# A minibinder against a bacterial translation initiation inhibitor

The surface covered by the binder consisted of a strand near the target's N-terminus and the end of a neighbouring helix. The target was a bacterial protein annotated as a translation initiation inhibitor, and the binder was a 79-residue minibinder.

Target sequence: MVERVTYESLPQIAGPYVHATKHNKTLYISGLTAYGTDAQVLSLTEQTKEILDQISTVLKAEGCAKNNLVKLTIFVRDISKLASIRELLFHFYDGHLPACSLVEVSKLIHPDLQIEIEAVVAL

Starting binder sequence: GITVSARVHDGYLVITVRIEDNNGVQTKIYLYKLSKLSKDQRFRLVVKYYSRDDNGKLVIRELIVYVHRRNGRIAIRVQ

Modelled complex:
């Protein structure tokens, strides 16, 4: 049975999806961005902090911690700027490194957006 | 059916509304920072969710969850 989850503390969903789904004790978090937040028009670093805060909110809501992170997939507009966010990611993981793919994409859903992160969490 | 729970976790009150019906399972989770709550705190949560009518057509339904937290004790009522 797939459970469809909305977190009222996260930015409102503006499309045909939910914040996350649960199946077989696994949480699949939708691609999160800075869209609709104060960070939307800010630097890559600020957009990354915003998304990591959204993931922290989800972990807290689920009674989970960073050691439950299984995998992150990170989409960036400009992979040459990766160094600017690498330390943020390292500190966010708090020593619990997840599986990770990081790739450059030509577009995200809005031209202001520089990064999108989806995550998988073990419940 | 409808399950509502509330718990304190890491300085937050976490209210979970889980709806299981003929359209599957939908869950809404509310987080409130405890430092921002009064000693006698009330919530009235209007919860909209997708369901199916008698013909299987997708419809939006609504329920109201009342949560009352007084001195760390929690009472919940669903309408």
């Amino acid at each position: 049975m797939v459970e469809r989850v909305t977190y009222e503390s996260l930015p409102q969903i503006a499309g045909p999806y939910v914040h996350a789904t649960k199946h077989n004790k696994t949480l699949y978090i939708s691609g999160l961005t800075a869209y609709g937040t104060d960070a939307q028009v800010l630097s890559l670093t600020e957009q990354t902090k915003e998304i990591l805060d959204q993931i922290s909110t989800v972990l807290k809501a689920e009674g989970c911690a960073k050691n439950n992170l299984v995998k992150l997939t990170i989409f960036v507009r400009d992979i040459s700027k990766l160094a600017s966010i690498r330390e943020l990611l390292f500190h966010f993981y708090d020593g619990h490194l997840p599986a990770c793919s990081l790739v450059e994409v030509s577009k995200l859903i809005h031209p202001d957006l520089q990064i999108e992160i989806e995550a998988v969490v073990a419940l | 059916g409808i399950t509502v729970s509330a718990r304190v976790h890491d300085g937050y009150l976490v209210i979970t509304v889980r709806i299981e019906d003929n359209n599957g399972v939908q869950t809404k989770i509310y987080l409130y920072k405890l430092s921002k709550l009064s000693k006698d705190q009330r919530f009235r949560l209007v919860v909209k969710y997708y369901s199916r009518d008698d013909n299987g057509k997708l419809v939006i339904r609504e329920l109201i969850v009342y949560v009352h937290r007084r001195n760390g004790r929690i009472a919940i009522r669903v309408q």

At the start, V25, T27 and I29 in the binder's third strand formed backbone hydrogen bonds with target R4, T6 and E8. Binder R7, H9, Y12 and L31 met the target's helix around T57, K60 and A61.

All structures and binding outcomes described here came from computation, not from experimental measurement. Each step made one or more replacements in the reference, meaning the best design up to that point.

## Step 1: G24I and Y30N

Binder G24 sat in a loop without lasting target contact, while Y30, in the third strand, rested against target E8. Predicted affinity was far lower, and the pair was dropped. The variant could not be placed on the target with confidence. Losing either the glycine's flexibility or the aromatic ring might have been responsible.

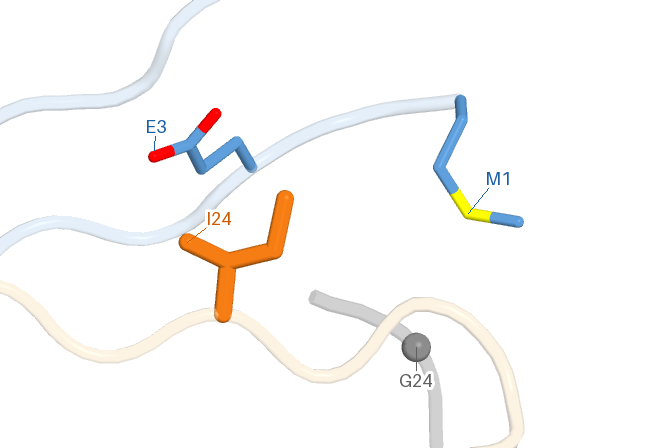
G24I is overlaid on the reference pose near target M1 and E3, with the old side chain gray, the new one orange and target residues blue. Dashes in these pictures mark polar contacts in a single prediction; some don't hold up in repeat predictions, and the text doesn't count them.

## Step 2: Y30W

The binder's tyrosine against target E8 became tryptophan. The predicted effect was positive, and this design became the reference. W30 kept the contact with E8, and binder L31 gained one with target K60. The larger ring probably covered the glutamate's carbon chain more fully.

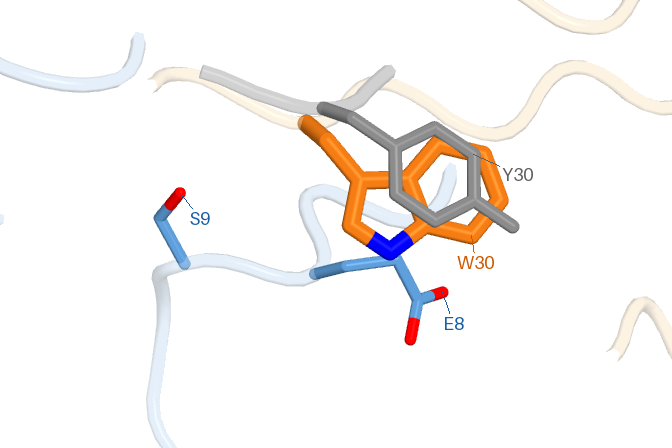
Y30W is shown with target E8 and S9.

## Step 3: I29E

Besides pairing its backbone with the target strand, binder I29 lay against target V5, Y7 and A61. Glutamate here had a large negative predicted effect, so isoleucine stayed. No reliable bound arrangement emerged. A plausible cause was a negative charge in a partly nonpolar site close to target E62.

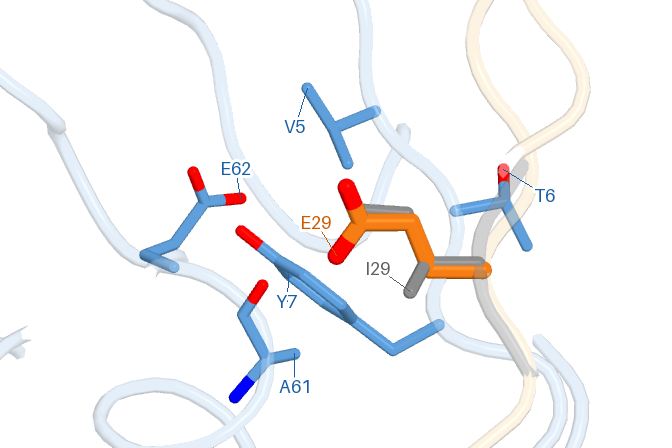
I29E is shown with target V5, T6, Y7, A61 and E62.

## Step 4: I29K

The same isoleucine, in contact with target V5, Y7 and A61, was replaced by lysine. Predicted affinity hardly moved, and the reference stood. K29 kept the strand pairing, lost target V5, reached E62 and hydrogen-bonded to the backbone of A61, though it came near the positive target K22. Its long carbon chain may have stood in for isoleucine while its amino group found a polar partner.

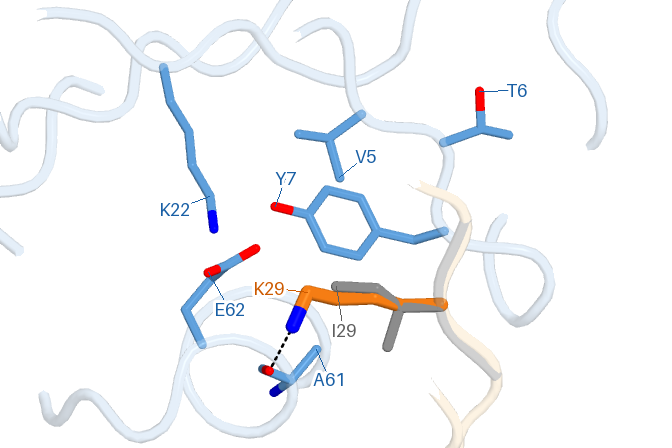
I29K appears among target V5, T6, Y7, K22, A61 and E62.

## Step 5: V14M and R18M

In the reference's second strand, V14 only grazed target A61, as R18 did target E3. The predicted effect was about neutral, and neither methionine was kept. M14 sat more fully against A61, and M18 remained marginal. Binder R7 lost its hydrogen bond to the A61 backbone, and H9 its contact with target G63, so gains and losses may have cancelled.

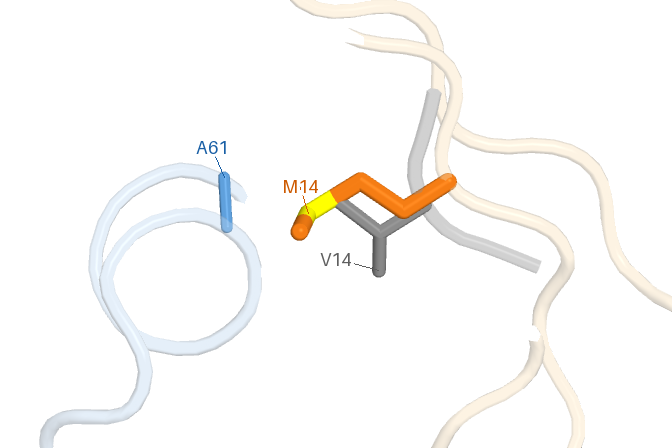
V14M is shown beside target A61.

## Step 6: T27V and L31V

In the binder's third strand, T27 touched target E3 and V5 and hydrogen-bonded to E3. L31 leaned on target K60 and A61, with a backbone hydrogen bond to S9. Predicted affinity was higher, and both valines were carried forward.

V27 gave up the bond to E3 but retained the other contacts and the strand pairing. V31 kept the S9 bond and now met target T57 and A61. Valine favors strands and may have suited this partly nonpolar surface, although neither replacement was tested alone.

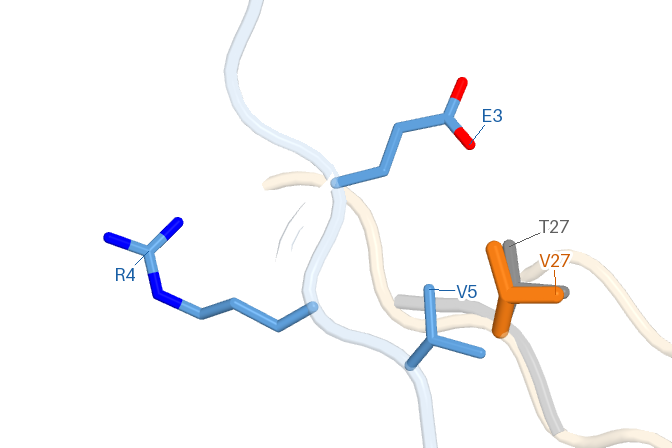
T27V is shown with target E3, R4 and V5.

## Step 7: V25I and I29V

Binder V25 lay against target E3, and I29 against target V5, Y7 and A61. The pair left predicted affinity essentially unchanged and was not adopted. I25 added contact with target M1, whereas V29 lost V5 and A61. The backbone pairing held, and binder D10 gained a salt bridge with target K60. These additions possibly offset the smaller side chain at position 29.

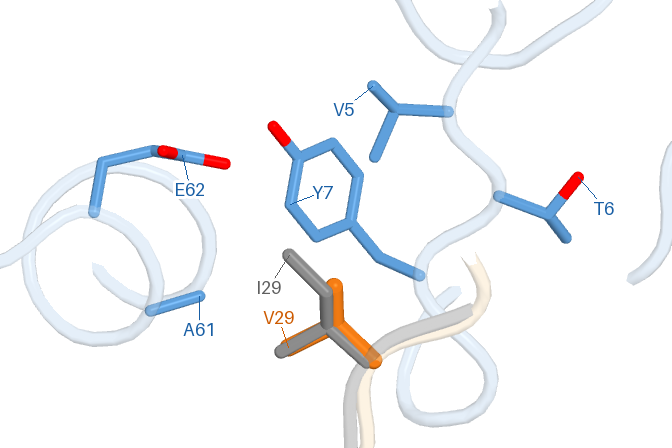
I29V is shown with target V5, T6, Y7, A61 and E62.

## Step 8: V14E and I29V

Binder V14 and I29 both touched target A61, with I29 also reaching V5 and Y7. The predicted effect was strongly negative, and the reference was retained.

E14 still met A61, while the V29 side chain reached only Y7. Hydrogen bonds from binder R7 to target A61 and from binder V31 to target S9 disappeared. Comparison with the previous step pointed toward the cost of shielding a charged E14 from water, though I25 might have masked a penalty from V29 there.

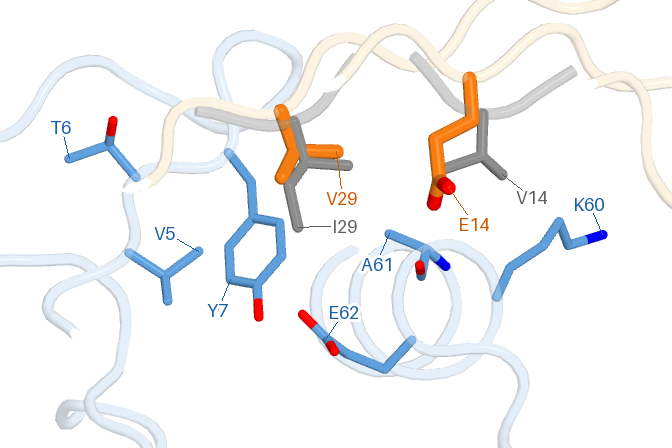
I29V and V14E appear with target V5, T6, Y7, K60, A61 and E62.

## Step 9: H9D and W30R

H9, in the binder's first strand, brushed target K60 and G63, and W30 covered target E8. Predicted affinity came out lower, so the pair was set aside. D9 skimmed only G63, and binder R7 gained a hydrogen bond to the K60 backbone. R30 stayed against E8 without forming a salt bridge, suggesting that opposite charge was a poor substitute for the ring.

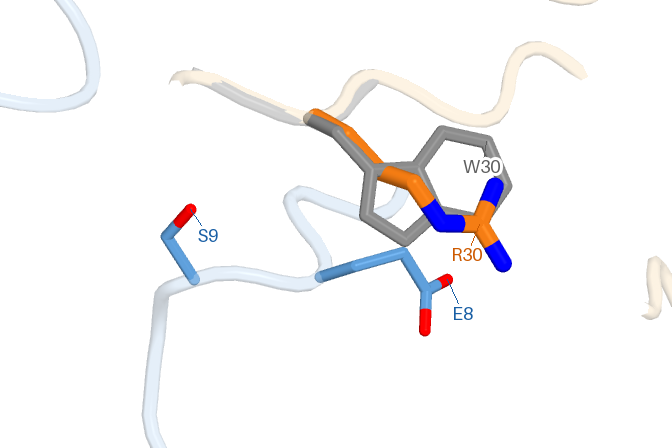
W30R is shown with target E8 and S9.

## Step 10: D10I and V27F

Binder loop residue D10 had no persistent partner in the reference, while V27 sat against target E3 and V5. The variant had much lower predicted affinity and was discarded. Its position on the target was uncertain. Phenylalanine may have crowded the paired strands, but a cost from the nonpolar loop replacement could not be excluded.

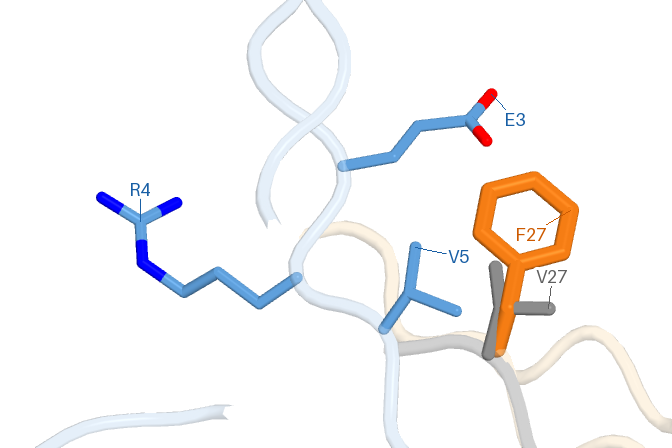
V27F is overlaid on the reference pose with target E3, R4 and V5.

## Step 11: I29K and K39D

Binder I29 contacted target V5, Y7 and A61, whereas loop residue K39 made no sustained contact. No appreciable change in affinity was predicted, and the reference remained.

K29 formed a salt bridge with target E62 and a hydrogen bond to the A61 backbone, but lost V5. Binder R7 lost its own bond to A61, and D39 stayed out of the interface. Lysine again seemed to trade contacts without a net gain.

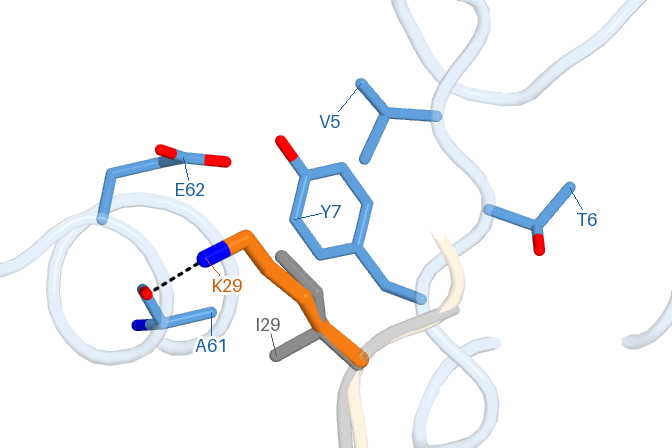
I29K is shown with target V5, T6, Y7, A61 and E62.

## Step 12: H9D and V25I

Binder H9 lay at the fringe of target K60 and G63, and V25 rested on target E3. Together the replacements had a positive predicted effect, giving a new reference.

The contacts at both positions stayed much the same. Nearby, binder R7 gained a hydrogen bond to the backbone of target K60, and binder D10 formed a salt bridge with that lysine. Extra negative charge near K60 may have helped. Both replacements had appeared earlier in pairs that were not kept, so neither could take the credit alone.

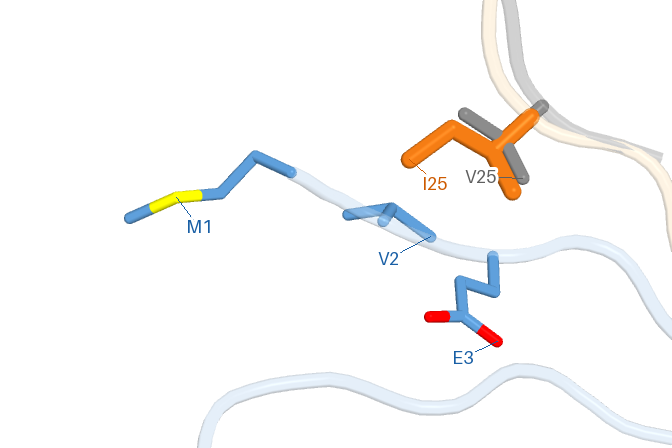
V25I is shown with target M1, V2 and E3.

## Step 13: V14K and K28R

Binder V14 sat against target A61, and third-strand K28 made only glancing contact with target T6 and E8. This pair lowered predicted affinity and was not kept.

R28 settled against T6 and formed a salt bridge with E8, while K14 hydrogen-bonded to the A61 backbone. However, binder R7 lost its bonds to target K60 and A61, and binder I29 lost contact with A61. The lysine may have displaced interactions worth more than those gained.

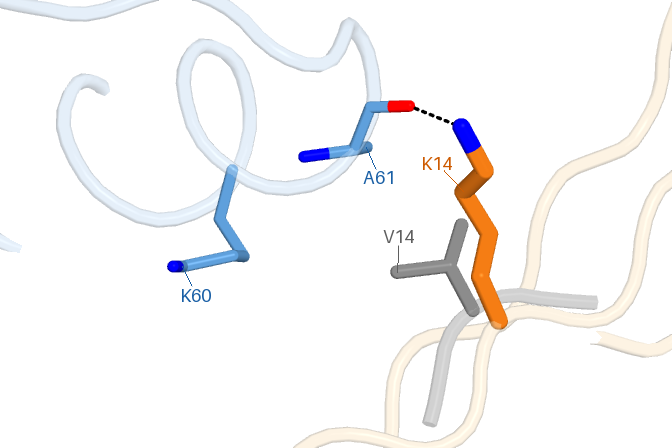
V14K is shown beside target K60 and A61.

## Step 14: D9H and W30R

Binder D9 lightly touched target K60 and G63, and W30 lay over target E8. Predicted affinity was far lower, leaving the reference in place. H9 contacted G63 and R30 remained on E8, but binder R7 lost its bond to K60 and V31 lost target T57. Arginine at position 30 had now accompanied a decline with either residue at position 9, which implicated the loss of tryptophan without isolating it.

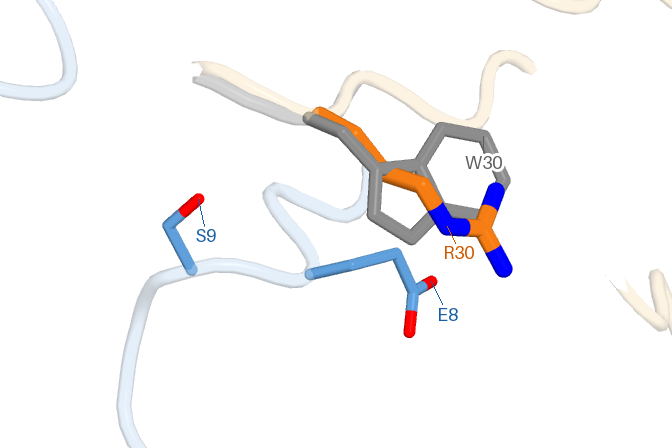
W30R appears next to target E8 and S9.

## Step 15: V14Q and I25R

Binder V14 met target A61, and I25 met target E3. A large negative effect was predicted, and both replacements were dropped.

Q14 hydrogen-bonded to the A61 backbone, and R25 touched target M1 and E3 without a salt bridge. Binder R7 lost its bonds to the helix, V31 lost target T57, and binder R18 came close to the like-charged target K22. A polar residue at position 14 may again have disturbed R7, although R25 could also have contributed.

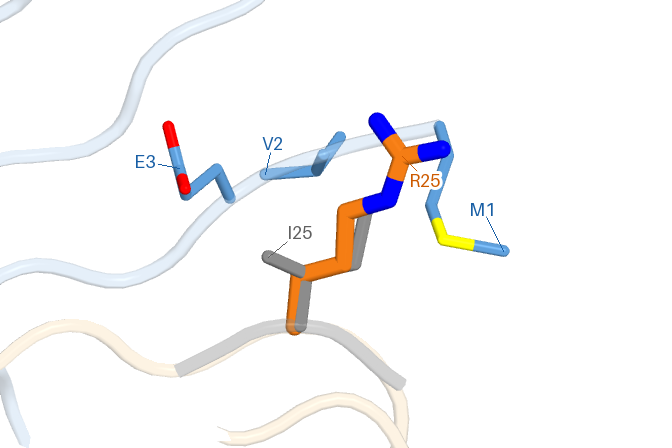
I25R is shown with target M1, V2 and E3.

## Step 16: R18Y

In this reference, binder R18 formed a salt bridge with target E3. Predicted affinity was about the same with tyrosine, so arginine stayed. Y18 scarcely reached E3, implying that the bridge contributed little, as is common for ion pairs exposed to water.

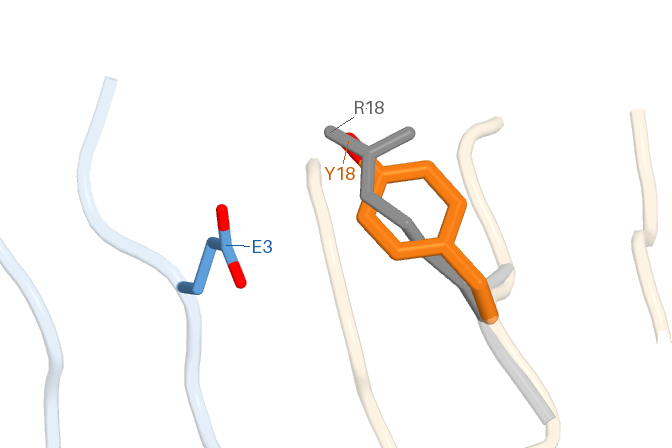
R18Y is shown beside target E3.

## The design with H9D, V25I, T27V, Y30W and L31V

The best design overall came from step 12 and included the replacements kept at steps 2 and 6. Its predicted affinity was far higher than that of the start, and its interface was modelled with confidence.

Final binder sequence: GITVSARVDDGYLVITVRIEDNNGIQVKIWVYKLSKLSKDQRFRLVVKYYSRDDNGKLVIRELIVYVHRRNGRIAIRVQ

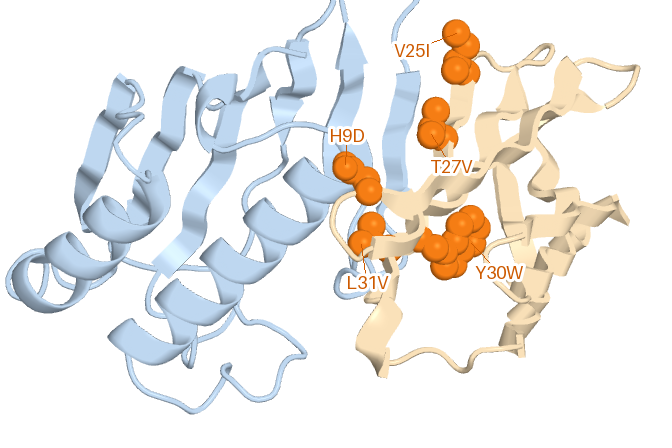
The final complex is shown with the target pale blue, the binder pale orange and side chains that differ from the start as orange spheres.

## What the predictions favored

The predictions favored a binder strand paired through positions 25, 27 and 29 with the backbone of target R4, T6 and E8. The best design carried branched nonpolar side chains at binder positions 25, 27, 29 and 31. Tryptophan at position 30, against target E8, was the only replacement shown to raise predicted affinity by itself.

At the target's helix, the favored arrangement placed a nonpolar binder residue 14 against A61, binder R7 on the backbone of K60 and A61, and binder D10 and Y12 against K60, with D9 nearby. There was some latitude elsewhere in the binder, since position 29 tolerated lysine and position 18 tolerated tyrosine.

The clearest thing to avoid was glutamate at binder position 29. Paired replacements also argued, less directly, against polar or charged residues at 14, asparagine or arginine at 30, and possibly a bulky ring at 27. New salt bridges and hydrogen bonds did not reliably raise predicted affinity, particularly when existing contacts with the helix were lost.